The target is chlorophyllide reductase from Devosia: MRIGTALALSALMVLPVHAAPTTSTGRISVTQVMEMVDLARTDAKARNTIIAYLAGIGETAGMMVSEAVARGARPVNCTKSFNLSEDVAVAALKAGAPDGANWNETPATPLILADLFARAGCN

The starting nanobody, numbered sequentially along its chain: EVQLVESGGGQVETGGSLRLSCQASGSTSSINVMAWFRQRPGKEREFVATIIILGDYITYGSSVKGRFTISRDNAKSTVYLQMNSLKPEDTAVYYCYAYTSSGTSWGQGTQVTVSS

Computed backbone of the complex, before any changes:
Amino acid sequence: MRIGTALALSALMVLPVHAAPTTSTGRISVTQVMEMVDLARTDAKARNTIIAYLAGIGETAGMMVSEAVARGARPVNCTKSFNLSEDVAVAALKAGAPDGANWNETPATPLILADLFARAGCN
Amino acid sequence: EVQLVESGGGQVETGGSLRLSCQASGSTSSINVMAWFRQRPGKEREFVATIIILGDYITYGSSVKGRFTISRDNAKSTVYLQMNSLKPEDTAVYYCYAYTSSGTSWGQGTQVTVSS
């Protein structure tokens, strides 16, 4: 009669953590975003995570521009609304950081945001 | 469209220094990233250093960190690469790269040769 210690071993085997690092300055790295996008093809939690990340960027950028306009500050002049999708973000990252060897140290958000402003015709 | 012209390449002894320049012209206000890449003999082109314009984020390839310094002159749309403590392994064609809202641009490259 074998006692059920196998469940404890199975639990230890289920908790491997293999997370891509932030940059050395604590920013979301291109590696983190690109690996999450890849995982999102088959994992619903990863899909929801990348959607929330991109929605956060786009919504915050839009609200900050609108608030600056409402306050009479020197706003960013944009001719189009913001359009941010997974494909747009991935293209911005690949073009802004075309060599994958540096993705661990390259912050993702400024690349995505700069491309977003350019696509919206902001100046 | 952005056009990029590199200069400052040449031959130098091990331990020496060189400074590369990349002058951008054309629609330079649309530049999101300026960077240096290099292609060593028989190797694929590889990342050396980058400046992400929004926020001035600078990153370096691991083989050059601490020896090379990227900088830019905003007024002249020029990026520089100060290369110190040069090694024979740094021998390569160095390319300037720009990512703009309308696409990517590469310079023609400048040869750097580090002799033993």

All structures and outcomes here are computer predictions, untested by experiment.

The first variant carries L54W in CDR2, and computed binding goes down sharply. The original leucine rests against the target's helical residues Pro110, Leu113 and Ala114. With tryptophan, the nanobody has no reliable predicted placement, which suggests that the double ring is too bulky for this patch.

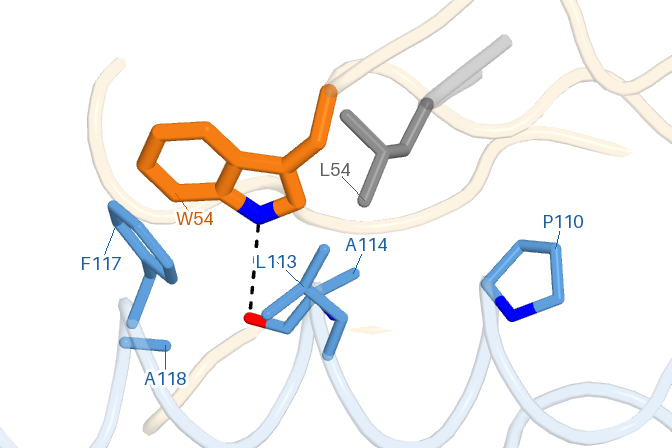
L54W beside target Pro110, Leu113 and Ala114, with the old side chain in gray, the new one in orange and target residues in blue. Each close-up shows one of several predicted models, with close polar atoms joined by dashes; the text follows the consensus of the predictions, so the two can differ.

With V33F in CDR1, computed binding falls far below that of the starting design. Val33 lies against target Gly96, and the variant cannot be placed with confidence. Glycine lets a neighbor come close to the backbone, so there may be no room for a phenyl ring.

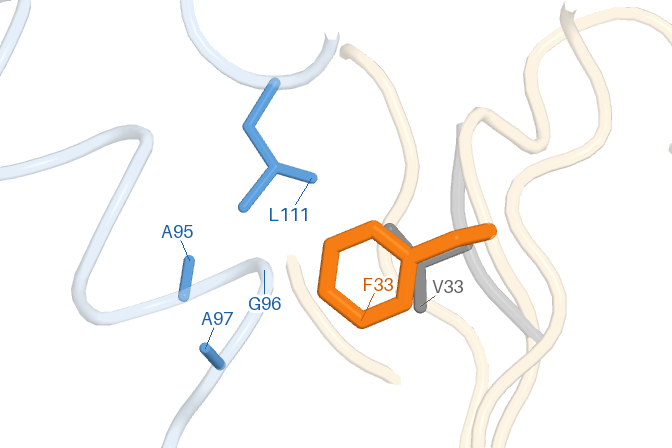
V33F, overlaid on the earlier pose, near target Ala95, Gly96 and Leu111.

Combining I52V in CDR2 with Y97H in CDR3 lowers computed binding steeply. Ile52 touches target Pro107 and Leu111, while Tyr97 meets target Pro98 and hydrogen-bonds to the backbone of Ala95. The shorter replacements may fail to reach these partners, but the new pose is uncertain and neither mutation can be blamed alone.

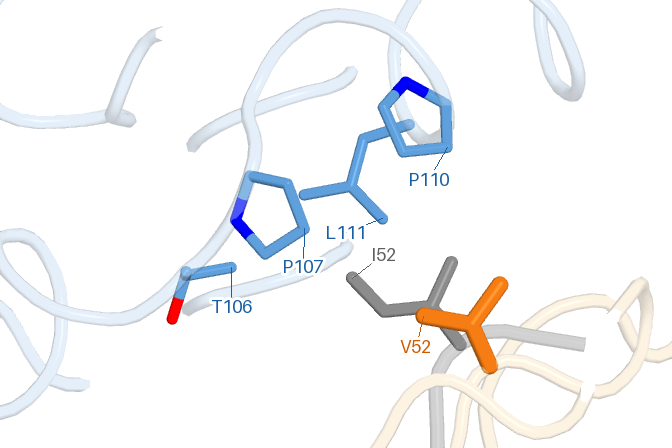
I52V, overlaid on the earlier pose, near target Pro107, Pro110 and Leu111.

The next variant pairs N32L in CDR1 with Y57F in CDR2. Computed binding goes up, making it the current lead. Where Asn32 touches only target Ala114, leucine also reaches Ala118, a turn further along the helix. Phe57 gives up tyrosine's hydrogen bond to target Arg27 but keeps its ring against Arg27, Pro107 and Pro110. Both mutations remove polar groups beside alanines or prolines, a plausible source of the gain, though their separate shares are unknown.

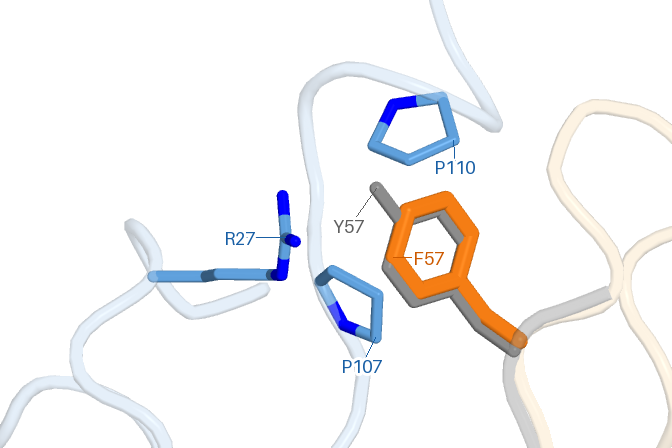
Y57F with target Arg27, Pro107 and Pro110.

Adding L54M leaves computed binding about level. In this background, leucine and methionine both contact target Leu113 and Ala114, so one medium-sized hydrophobic side chain seems to stand in for the other. The current lead keeps Leu54.

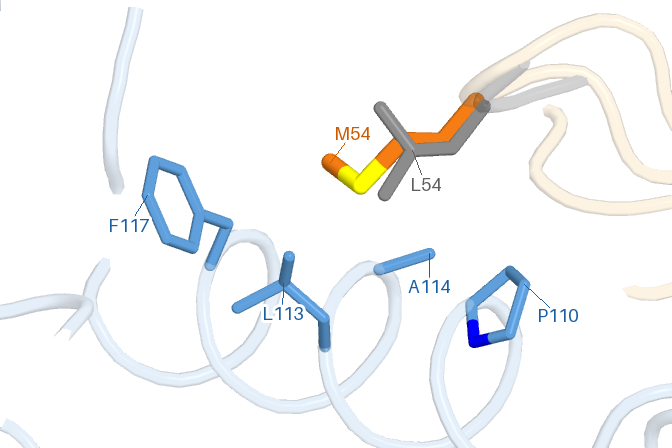
L54M beside target Pro110, Leu113, Ala114 and Phe117.

Y99W in CDR3 raises computed binding. Tyrosine lies on target Ala95 and Gly96 and hydrogen-bonds to Asp115. Tryptophan loses that bond but still touches all three, and extends to target Ala92 and Leu111. Its broad ring spans two helical stretches, which probably outweighs both the lost bond and a lost contact between the nanobody's Ile52 and target Pro110. The current lead now carries N32L, Y57F and Y99W.

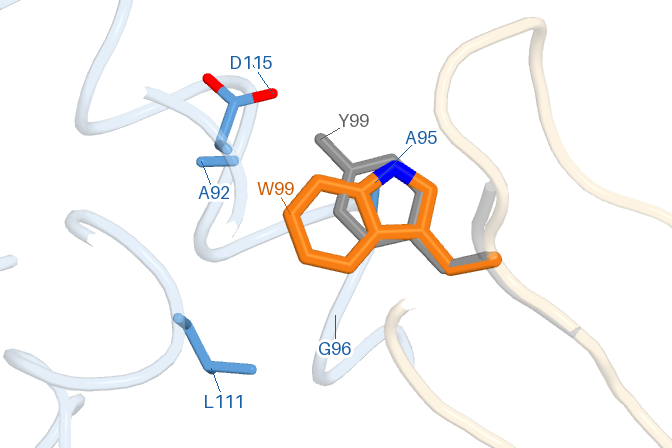
Y99W among target Ala92, Ala95, Gly96, Leu111 and Asp115.

Restoring both tyrosines with F57Y and W99Y sends computed binding far down. The hydrogen bonds to target Arg27 and Asp115 return, while position 99 loses its reach to target Ala92 and Leu111. Polar groups must shed water to pair up, so these bonds may be worth less than the nonpolar contact given up.

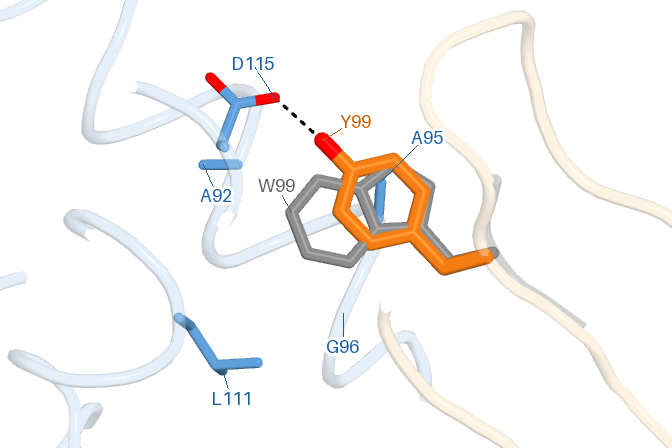
W99Y among target Ala92, Ala95, Gly96, Leu111 and Asp115.

L54M is tried again, now alongside Trp99, and computed binding is essentially unchanged. Leucine here touches target Pro110 as well as Leu113 and Ala114, whereas methionine keeps only the latter two. That difference appears to matter little, and Leu54 stays.

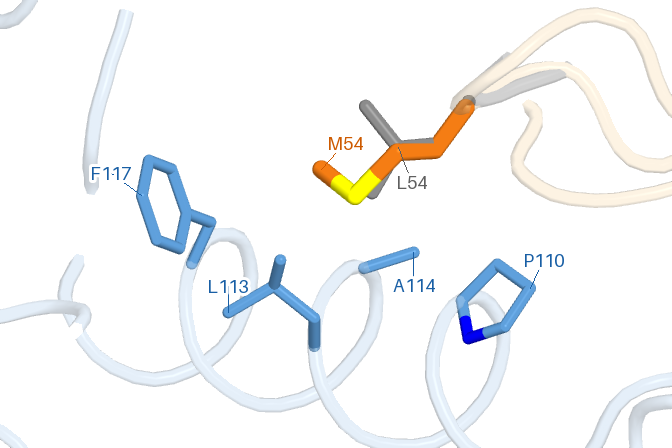
L54M with target Pro110, Leu113, Ala114 and Phe117.

When F57Y is paired with W99R, computed binding drops steeply. Tyr57 regains its hydrogen bond to target Arg27, and Arg99 forms a salt bridge with target Asp115. Of tryptophan's other partners, however, arginine retains only Ala95. The charge pair seems a poor substitute for broad packing, although the mutation at 57 may contribute to the loss.

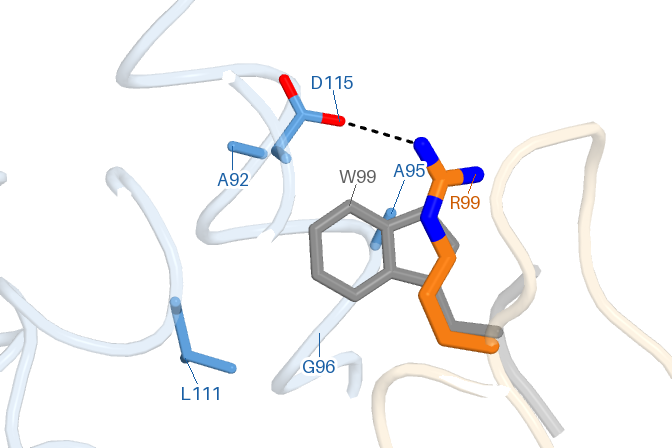
W99R near target Ala92, Ala95, Leu111 and Asp115.

F57D together with W99L brings a large fall in computed binding. Aspartate could in principle pair with target Arg27, but no dependable pose emerges to support this. The likely cost is the removal of two aromatic rings, one from the target's prolines and the other from its helical surface around Ala95.

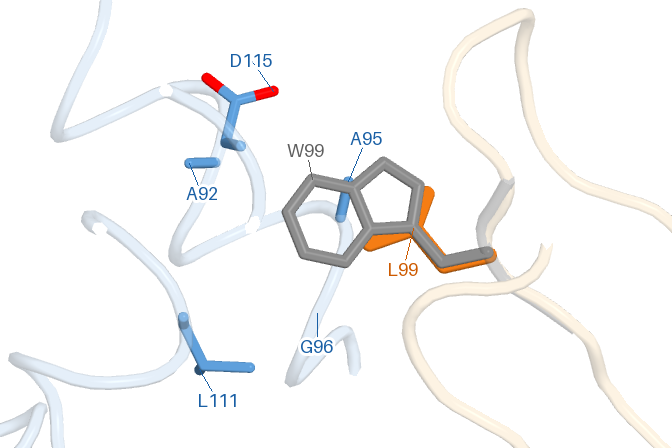
W99L, overlaid on the earlier pose, near target Ala92, Ala95, Leu111 and Asp115.

With F57W alone, computed binding goes down. Tryptophan touches the same target residues as phenylalanine, namely Arg27, Pro107 and Pro110, so the contacts do not explain the decline. Unlike at position 99, the larger ring finds no additional partners.

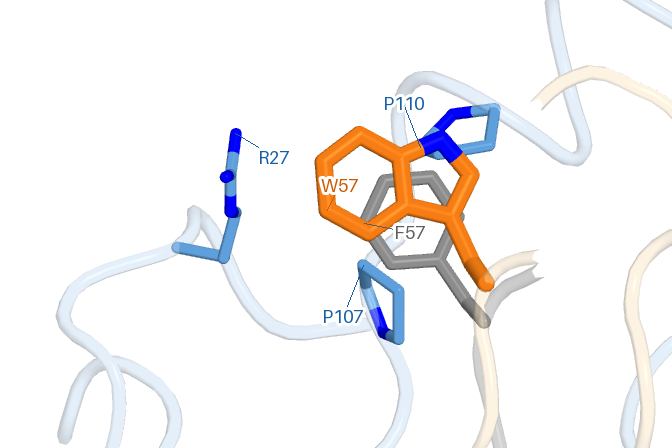
F57W beside target Arg27, Pro107 and Pro110.

W99L by itself cuts computed binding sharply. The nanobody's placement becomes uncertain even with Phe57 intact, so this mutation is damaging without F57D. Hydrophobic character alone is evidently insufficient: leucine probably lacks the size and flat face needed to stretch from target Ala92 to Leu111.

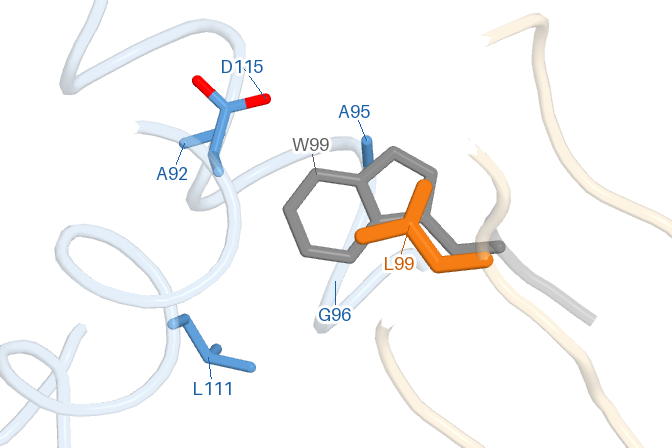
W99L among target Ala92, Ala95, Gly96, Leu111 and Asp115.

A variant with L54E and Y97V shows much lower computed binding and has no clear pose. Glutamate would bring a charge to the target's nonpolar Pro110, Leu113 and Ala114, and valine cannot reproduce the side-chain hydrogen bond from Tyr97 to target Ala95. Either mutation, or both, could be responsible.

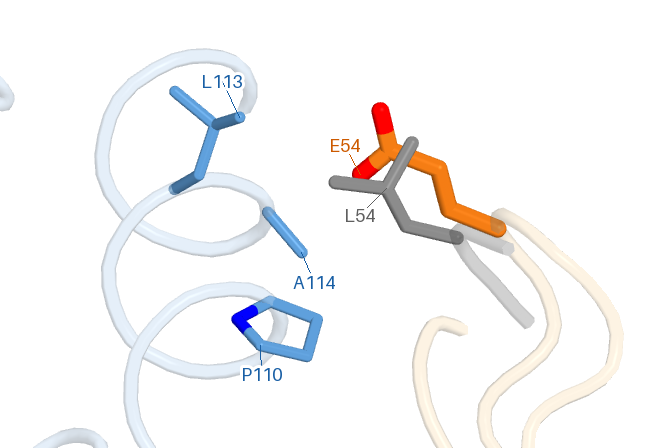
L54E, overlaid on the earlier pose, near target Pro110, Leu113 and Ala114.

Next come I52M in CDR2 and T104V in CDR3, and computed binding plunges. In the current lead, Ile52 sits against target Pro107 and Leu111, while Thr104 only grazes target Ala95. Losing isoleucine's branched shape may disturb the fit, but the variant's pose is unreliable and an effect of Val104 on its loop cannot be excluded.

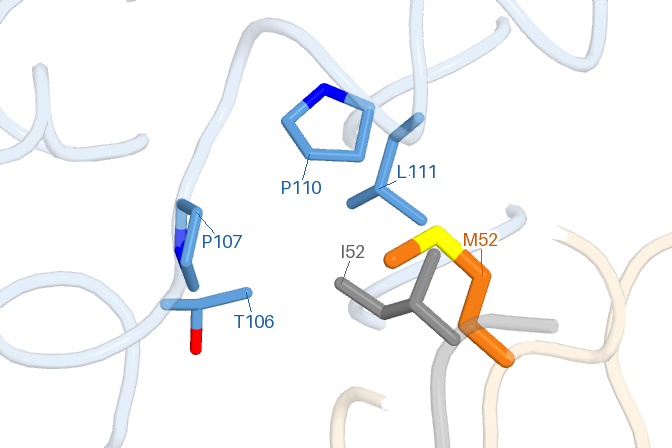
I52M near target Thr106, Pro107, Pro110 and Leu111.

F57Q, combined with S101N in CDR3, takes computed binding down a long way. Gln57 hydrogen-bonds to target Arg27 and still touches Pro110, but loses Pro107. The nanobody's Ile52 gains contact with target Pro110, and position 101 only brushes target Ala118 before and after. The missing ring at 57 is the likelier cause, though this variant does not isolate it.

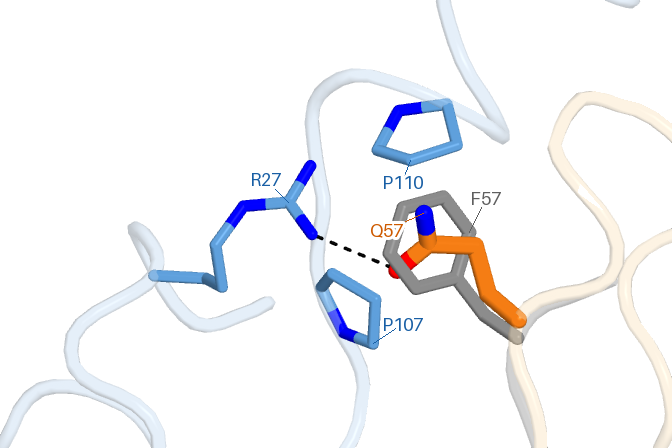
F57Q with target Arg27, Pro107 and Pro110.

With L32I in CDR1 and T50A in CDR2, computed binding declines. Isoleucine, which branches closer to the backbone than leucine, keeps target Ala114 but no longer reaches Ala118. Alanine at 50 gives up threonine's marginal contact with target Asn102. Both losses may play a part.

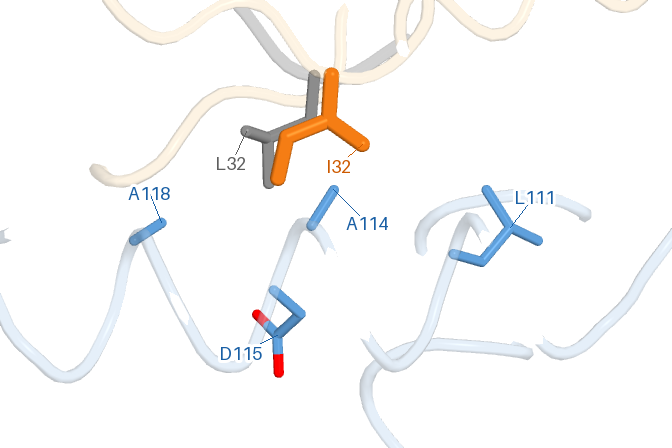
L32I near target Leu111, Ala114, Asp115 and Ala118.

The best design overall carries N32L, Y57F and Y99W, with a confidently modelled interface and computed binding far above that of the start: EVQLVESGGGQVETGGSLRLSCQASGSTSSILVMAWFRQRPGKEREFVATIIILGDFITYGSSVKGRFTISRDNAKSTVYLQMNSLKPEDTAVYYCYAWTSSGTSWGQGTQVTVSS

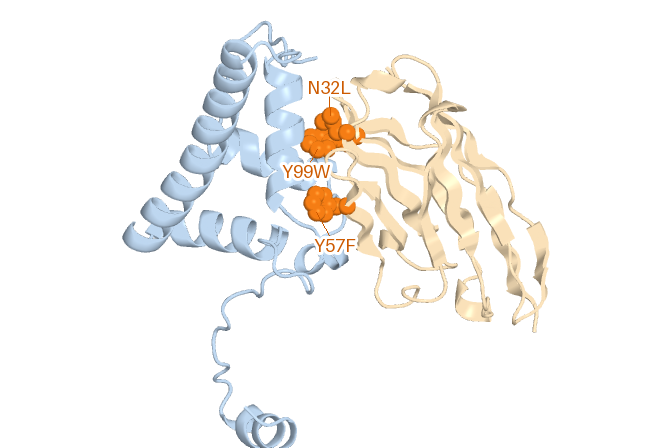
The final complex, with the target in pale blue, the nanobody in pale orange and the side chains changed by N32L, Y57F and Y99W as orange spheres.

Against this target, the predictions favor nonpolar side chains sized to fit a surface rich in alanine, proline and leucine. The clearest preference is for tryptophan at nanobody position 99, bridging target Ala92, Ala95 and Gly96 to Leu111 and Asp115. Phenylalanine at 57, against the target's Arg27 and prolines, and leucine at 32, across target Ala114 and Ala118, are favored as a pair. Position 54 suits a medium-sized hydrophobic residue, either leucine or methionine.

Ile52 and Tyr97 are best retained, with the caveat that each was changed only alongside another mutation. The rest of the modelled interface was never varied: framework Phe37 and Phe47 cover target Pro98, Asp99 and Asn102, and the nanobody's Thr59 touches target Glu105. The predictions disfavor extra bulk in the form of phenylalanine at 33 or tryptophan at 54 or 57, as well as shrinking 99 to leucine. They also disfavor giving up packing at 57 and 99 for hydrogen bonds or a salt bridge to target Arg27 and Asp115.